Q: The target is the damage-inducible protein DinB from Alphaproteobacteria, or possibly one domain of it: MSDPAYFQTLADYNRWANALLYGAVAQLSDHARKANRQGFFGSIHNTLNHILVGDRLWMSRFPGQAAYSYKLDDVPFEDFEDLAKARRAQDALIVAFVAAMDGSTLADTLTYTNTRGETFSMQRALILGHFFNHQTHHRGQAHHMLGTAGAEPPPLDLMYYLREKALA

The starting design is a 79-residue minibinder: SEELRRKAGEEFIKKLKENPPEGVEVKGKNVIVRIGDEEITYSIEAILLMFVIKDEEDIEKVAKRALKFVEALAKALKN

Predicted starting complex, target first:
């Protein structure tokens, strides 16, 4: 569970998968990215913003990290190039953040209080597990919508990354 | 404690200055990572808050972890 090498693999995979997904999305017109495709957040563009919002909200709960105030359906980046730049910077930060952790740090708990005064405690490893799971969940939604837009969605399975890493 | 965190911060900055990564600069109480058109700033205190420091024996280890964070960030932004 608290193996730093495993989480480092997930962080590197996450960055690789996002680079491929954003590369494919970049080939669409802005209209096609923002078209309502009846996804959970409507469009490819809104879904990609939601993933970033989730990242920033969860990262903000760690000591020393930037604070954010978002609603779950906020679209902080209307411009796709600004969104893509923010995604790349966020992925670099995630990689560095995980690289600095060791087993004892991953086993430690975070305690936070929500706006209603309720206190929650969660092991850092479980937060990171949720963090990468959330990414994969919504990347799958965006991946599907690429197909509905007539684009060829890139292969994003973790095993493709692991095999490619082994052959490189 | 604040005292241990301050000591770890001093050791971290000492290590950083001995072999500064490309694009990394210390200005006052801040560490700035600037690669291409990307710039990310952390205060030294914010970086040290990422880590748990229980006693003086942790200072060297935590300083090394803080350095690893900055090095990994610079490397990740470069690629």
């Amino acid at each position: 569970m608290s193996d730093p090498a495993y989480f480092q693999t997930l962080a590197d995979y996450n960055r690789w998968a996002n680079a491929l997904l954003y590369g494919a999305v970049a080939q669409l017109s802005d209209h096609a990215r923002k078209a309502n495709r009846q996804g959970f957040f409507g469009s490819i563009h809104n879904t990609l913003n939601h993933i970033l919002v989730g990242d920033r909200l969860w990262m903000s709960r760690f000591p020393g990290q930037a604070a954010y105030s978002y609603k779950l359906d906020d679209v902080p980046f209307e411009d796709f190039e600004d969104l893509a730049k923010a995604r790349r910077a966020q992925d670099a930060l995630i990689v560095a953040f995980v690289a600095a952790m060791d087993g004892s740090t991953l086993a430690d708990t975070l305690t936070y209080t929500n706006t209603r005064g309720e206190t929650f405690s969660m092991q850092r490893a479980l937060i990171l597990g949720h963090f990468f799971n959330h990414q994969t969940h919504h990347r799958g939604q965006a991946h599907h919508m690429l197909g509905t837009a007539g684009a060829e969605p890139p292969p994003l399975d973790l095993m493709y990354y692991l095999r490619e890493k082994a052959l490189a | 404690s604040e005292e241990l965190r301050r000591k770890a911060g001093e050791e971290f900055i000492k290590k950083l200055k001995e072999n500064p990564p490309e694009g990394v600069e210390v200005k006052g109480k801040n560490v700035i990572v600037r690669i291409g058109d990307e710039e990310i700033t952390y205060s030294i205190e914010a970086i040290l808050l990422m880590f748990v420091i229980k006693d003086e024996e942790d200072i060297e280890k935590v300083a090394k972890r803080a350095l690893k964070f900055v090095e990994a960030l610079a490397k990740a932004l470069k690629n």

How does it sit on the target?

A: The structures here are computed, so every effect on binding is a prediction rather than a measurement. The binder's third helix lays F69, A72, L73, A76 and L77 against a helical target surface that includes A92, L93, A96 and F97. Its second helix brings A46 and L49 to the target's P63–G64 loop, and M50 to the target's F97. On its third strand, E38 and Y42 meet the target's K85 and Q65, respectively.

Q: Does L to W at position 49 strengthen the binder's hold on the target?

A: No, predicted binding gets much weaker. The binder's L49 rests against the target's P63 and G64, and with tryptophan no reliable bound arrangement emerges. The large ring probably cannot fit so close to the loop's backbone.

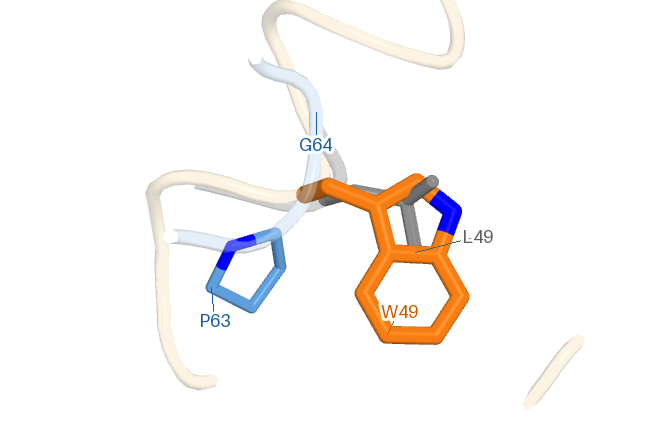
L to W at position 49, overlaid on the parent's pose, with the old side chain gray, the new one orange and target residues P63 and G64 blue. Throughout, dashed lines are the polar contacts of just the one model drawn; the text follows the consensus of the predictions, so the two can differ.

Q: Is binding lost with D to T at position 37?

A: Yes, predicted binding declines. Either residue in this binder loop only grazes the target's K85, so the contacts do not explain the difference. Losing a negative charge near that lysine may matter.

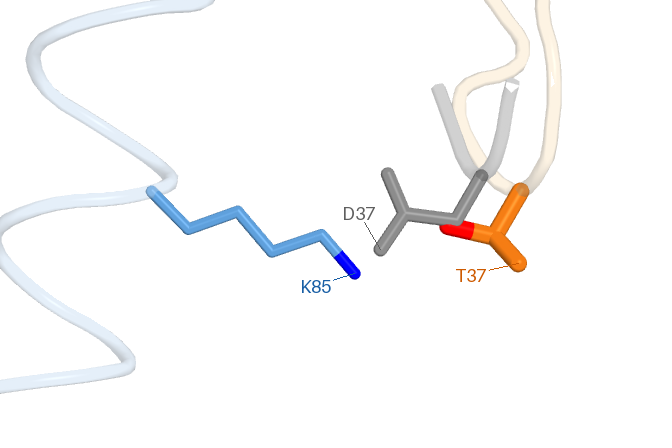
D to T at position 37, beside the target's K85.

Q: How would you characterise the impact of L to Q at position 73 on the bound state?

A: The modelled bound state is greatly destabilised. The binder's L73 lies against the target's A96, whereas the glutamine design finds no dependable placement. Burying a polar amide against a methyl group is likely to be costly.

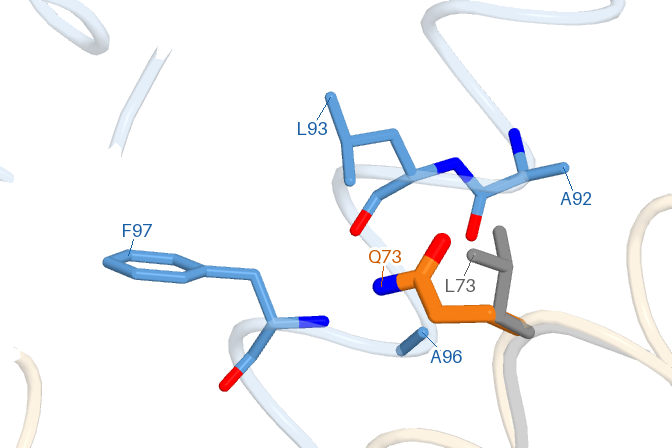
L to Q at position 73, overlaid on the parent's pose, with the target's A92, L93, A96 and F97.

Q: Is binding to the target worse or better with A to V at position 46?

A: Far worse, by prediction. The binder's A46 sits against the target's G64, and with valine the complex becomes uncertain. Glycine lets a neighbour come right up to the backbone, which may leave no room for a branched side chain.

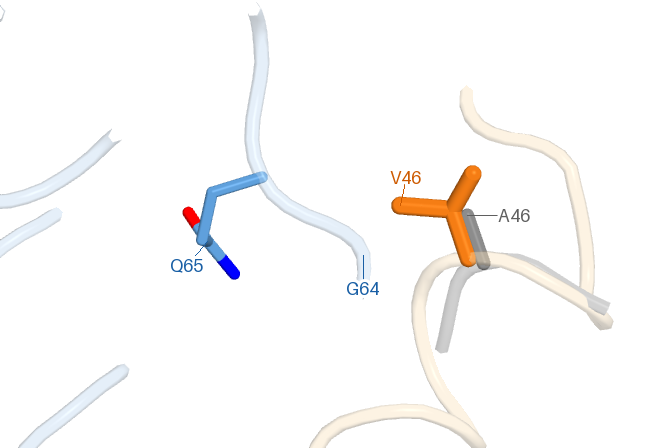
A to V at position 46, overlaid on the parent's pose, with the target's G64 and Q65.

Q: Does A to D at position 76 strengthen binding?

A: No, binding is expected to be much weaker. The binder's A76 touches the target's A92, and its backbone hydrogen-bonds to the target's R15. The aspartate design has no convincing fit despite that nearby arginine, suggesting that the side chain faces a tight, nonpolar spot.

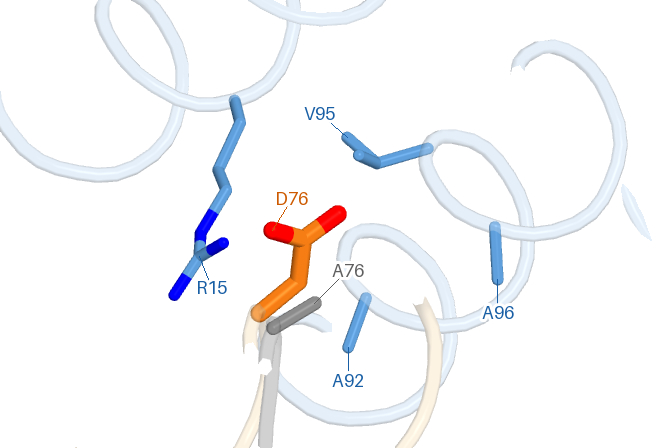
A to D at position 76, overlaid on the parent's pose, with the target's R15, A92, V95 and A96.

Q: Is binding lost with K to A at position 61?

A: Yes, computed binding declines. K61, in the binder's third helix, just brushes the target's D102, while alanine makes no lasting contact. Opposite charges attract over a distance, so the lysine may help without packing closely.

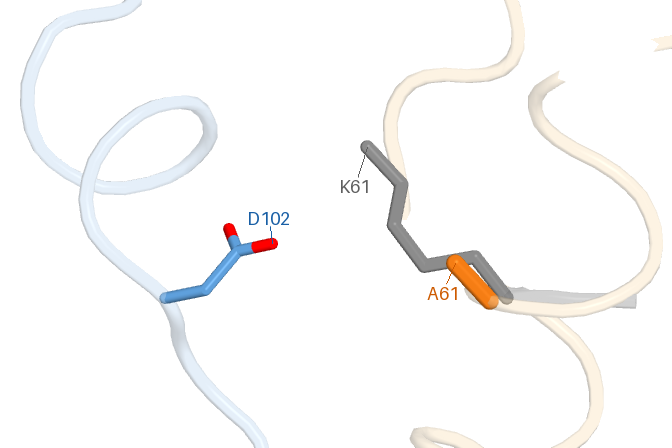
K to A at position 61, near the target's D102.

Q: What does M to G at position 50 do to the bound state?

A: It is predicted to be strongly destabilised. The binder's M50 leans on the target's F97 and hydrogen-bonds through its backbone to the target's R124. With glycine there is no clear binding mode, perhaps because removing the side chain both leaves a gap and loosens the second helix.

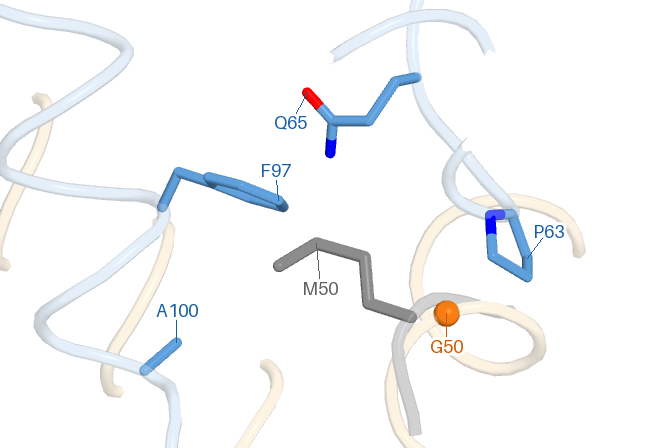
M to G at position 50, overlaid on the parent's pose, with the target's P63, Q65, F97 and A100.

Q: Is binding worse or better with L to S at position 77?

A: Much worse in the model. L77, near the end of the binder's third helix, covers the target's A92, and the serine design cannot be placed reliably. A small polar residue presumably fails to replace that hydrophobic cover.

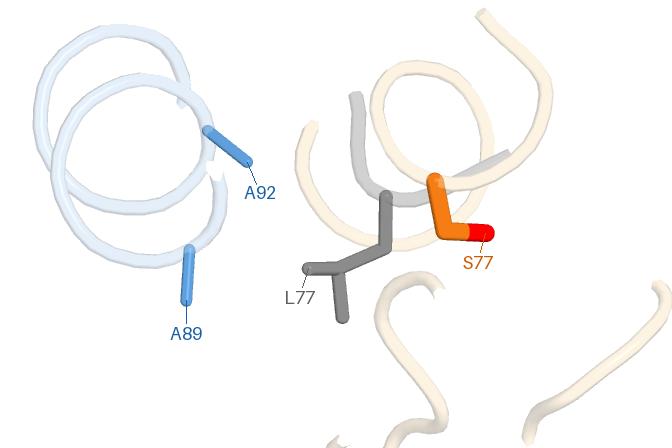
L to S at position 77, overlaid on the parent's pose, with the target's A89 and A92.

Q: Does K to E at position 61 strengthen binding?

A: No, predicted binding gets far weaker. The glancing contact with the target's D102 disappears, as does the bond from the binder's M50 backbone to the target's R124. Reversing the charge costs more than removing it with alanine, which is consistent with repulsion from D102.

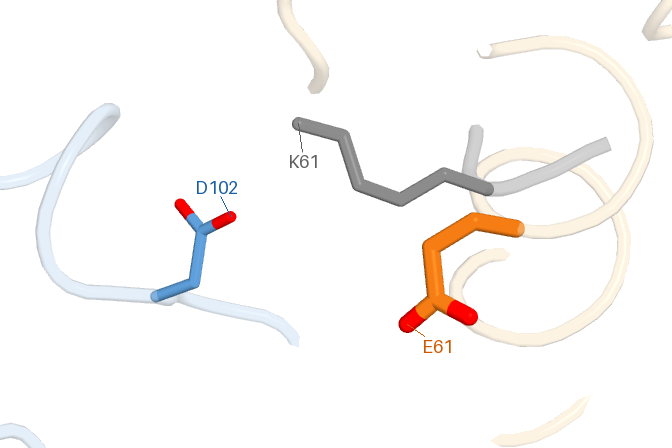
K to E at position 61, near the target's D102.

Q: Is binding lost with L to F at position 49?

A: Yes, predicted binding declines sharply. Leucine's fit against the target's P63 and G64 gives way to an uncertain complex. As with tryptophan, an aromatic ring seems to be a poor shape for this loop.

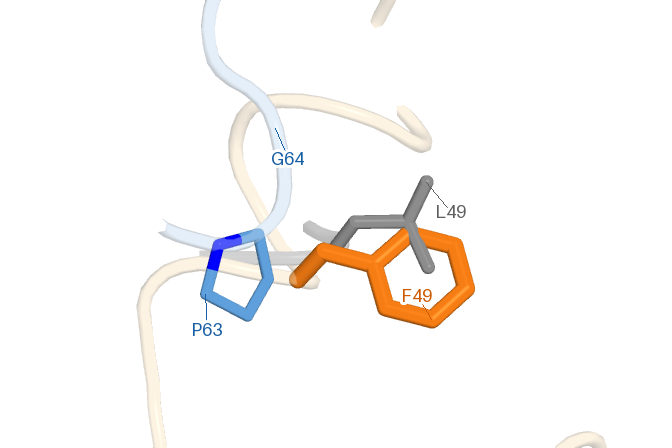
L to F at position 49, beside the target's P63 and G64.

Q: How would you characterise the impact of E to L at position 38?

A: The modelled bound state is stabilised, and this design becomes the parent sequence. Like glutamate, leucine lies against the target's K85, and it may better suit the hydrocarbon stem of that lysine. The binder's D37 gains a backbone hydrogen bond to K85, although its F69 loses touch with the target's A100.

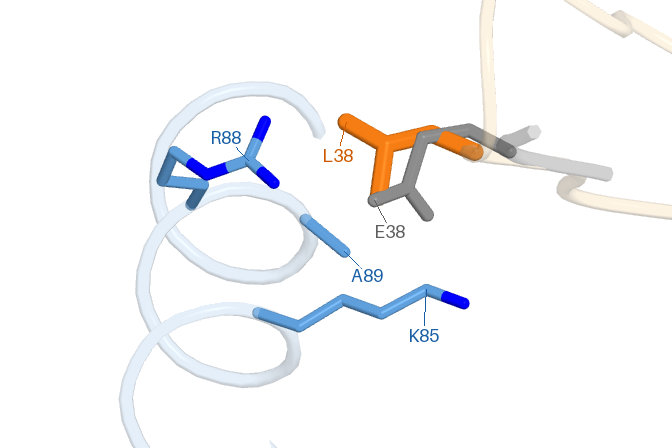
E to L at position 38, with the target's K85, R88 and A89.

Q: Is binding worse or better with L to I at position 73?

A: It is predicted to be far worse than for the new parent sequence. Leucine here reaches the target's A92 and A96, isoleucine only A96. The binder's Y42, L49 and M50 lose their packing against the target's Q65, P63 and F97, respectively, though its R65 gains a hydrogen bond to the target's A100 backbone. Branching nearer the backbone may shift how the whole binder sits.

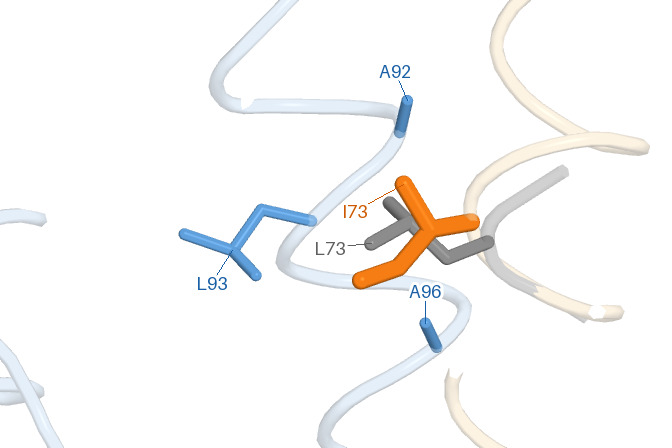
L to I at position 73, with the target's A92, L93 and A96.

Q: Does K to W at position 68 strengthen binding?

A: No, computed binding gets weaker. K68, in the binder's third helix, touches the target's A99 and hydrogen-bonds to its backbone. Tryptophan holds no steady contact, and the binder's M50 loses its backbone bond to the target's R124. A rigid ring probably cannot follow the path of the flexible lysine.

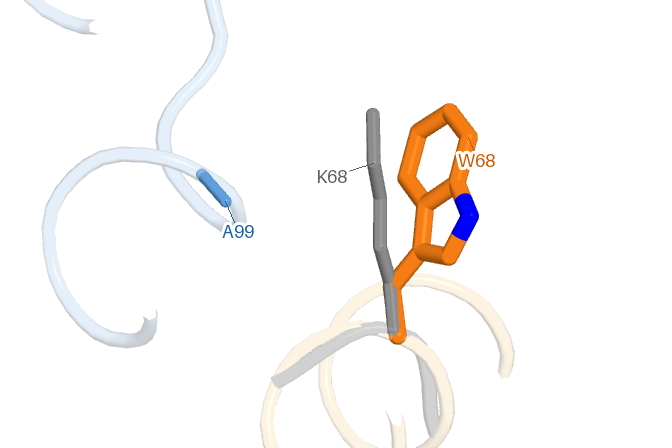
K to W at position 68, beside the target's A99.

Q: Is binding lost with Y to L at position 42?

A: No, a gain is predicted, and the substitution joins L38 in the parent sequence. Tyrosine hydrogen-bonds to the target's Q65 and rests against Q65 and L93, whereas leucine only skims L93. However, the binder's L38 now reaches the target's R88, and its I40 meets the target's A89 and L93. The smaller residue may let the strand settle closer. That apparently outweighs looser contact between the binder's L49 and the target loop, and the loss of the binder's M50 backbone bond to the target's R124.

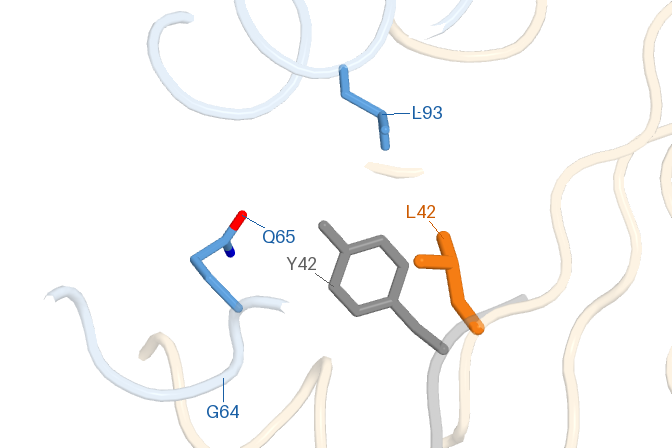
Y to L at position 42, with the target's G64, Q65 and L93.

Q: How does L to T at position 49 affect the bound state?

A: It is greatly destabilised in the model. Leucine now only grazes the target's P63 and G64. Threonine adds a hydrogen bond to the G64 backbone, but the binder's I40 comes away from the target's L93. Taken with the aromatic substitutions, this suggests that leucine's size and shape help seat the binder.

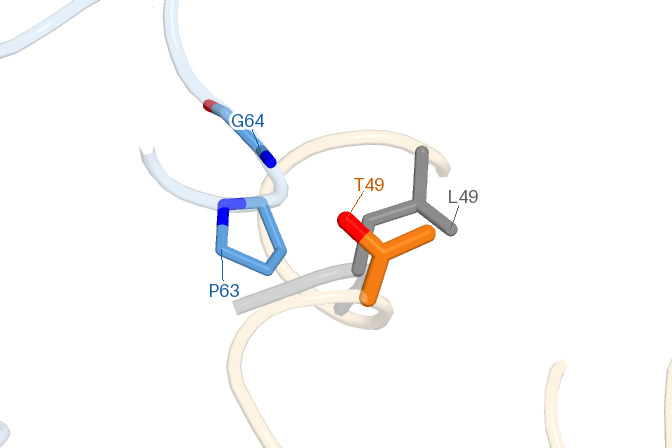
L to T at position 49, beside the target's P63 and G64.

Q: Is binding worse or better with M to D at position 50?

A: Neither; predicted binding is about the same, and the parent sequence keeps methionine. Aspartate retains the contact with the target's F97, touches its G64 and Q65, hydrogen-bonds to Q65, and makes backbone bonds to its P63 and R124. The binder's L49, F51 and I53 gain packing, but its R65 loses hydrogen bonds to the target's A100 and T105, and the binder's F69 leaves A100. Gains and losses may cancel, especially since partly burying a charge has a cost.

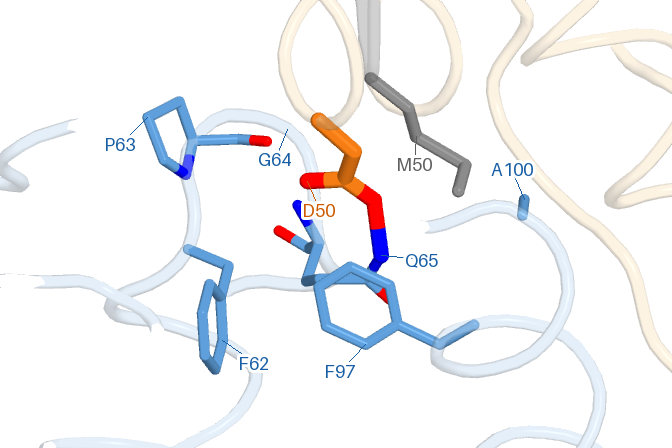
M to D at position 50, with the target's F62, P63, G64, Q65, F97 and A100.

Q: Does L to N at position 73 strengthen binding?

A: No, expected binding gets much weaker. In this parent sequence L73 spans the target's A92, L93 and A96, and asparagine leaves no trustworthy bound arrangement. Together with glutamine and isoleucine, it implies that the site needs both leucine's nonpolar character and its shape.

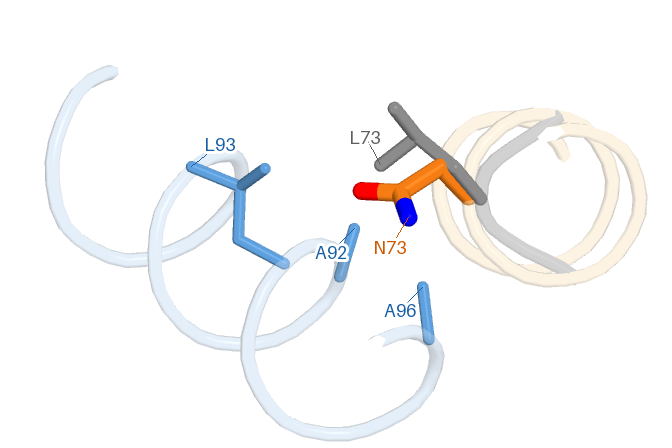
L to N at position 73, overlaid on the parent's pose, with the target's A92, L93 and A96.

Q: Is binding lost with A to V at position 72?

A: No, predicted binding improves, and valine is carried forward. Alanine touches only the target's A96, while valine reaches V95, A96 and A99, probably filling spare room along that helix. The binder's L49 and M50 now press on the target's P63, and M50 regains its backbone bond to the target's R124. In exchange, the binder's R65 loses its hydrogen bonds to the target's A100 and T105, and the binder's F69 loses contact with A100.

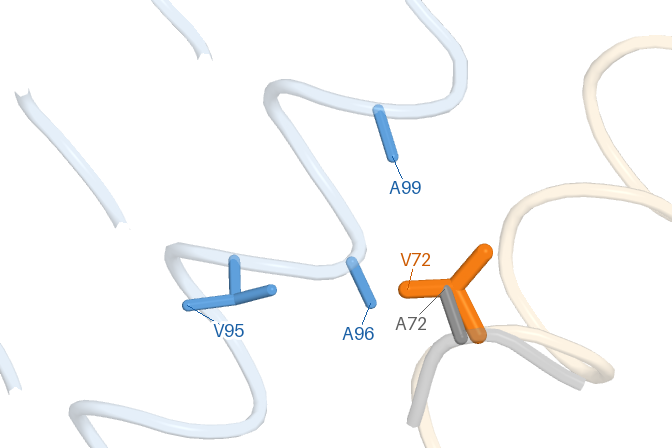
A to V at position 72, with the target's V95, A96 and A99.

Q: Which design is best overall?

A: The one combining E to L at position 38, Y to L at position 42 and A to V at position 72. It is predicted to bind far better than the starting design, with a confidently modelled interface. Its sequence is: SEELRRKAGEEFIKKLKENPPEGVEVKGKNVIVRIGDLEITLSIEAILLMFVIKDEEDIEKVAKRALKFVEVLAKALKN

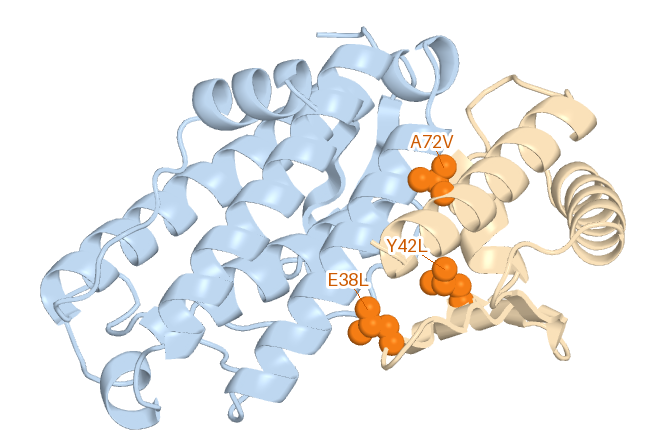
The whole final complex, with the target pale blue, the binder pale orange and the side chains that differ from the start as orange spheres.

Q: What does this target want from a binder?

A: The predictions favour closely fitted nonpolar side chains along the target's alanine-rich helix, from A89 to A100. The binder's F69, V72, L73, A76 and L77 carry that interface, with leucine preferred at 73 and 77, valine at 72 and small alanine at 76. On the binder's strand, they favour leucine at 38 against the target's K85 and R88, and leucine at 42, which seems to let the binder's I40 pack.

Near the target's P63–G64 loop, the preferred binder residues are alanine at 46, leucine at 49, and methionine or aspartate at 50. Around the edge, the predictions favour keeping the binder's D37, K61 and K68.

They argue against polar residues at binder positions 73, 76 and 77, isoleucine at 73, valine at 46, aromatics or threonine at 49, glycine at 50, and a negative charge at 61, near the target's D102. Extra hydrogen bonds alone do not ensure better predicted binding; fit appears to matter more.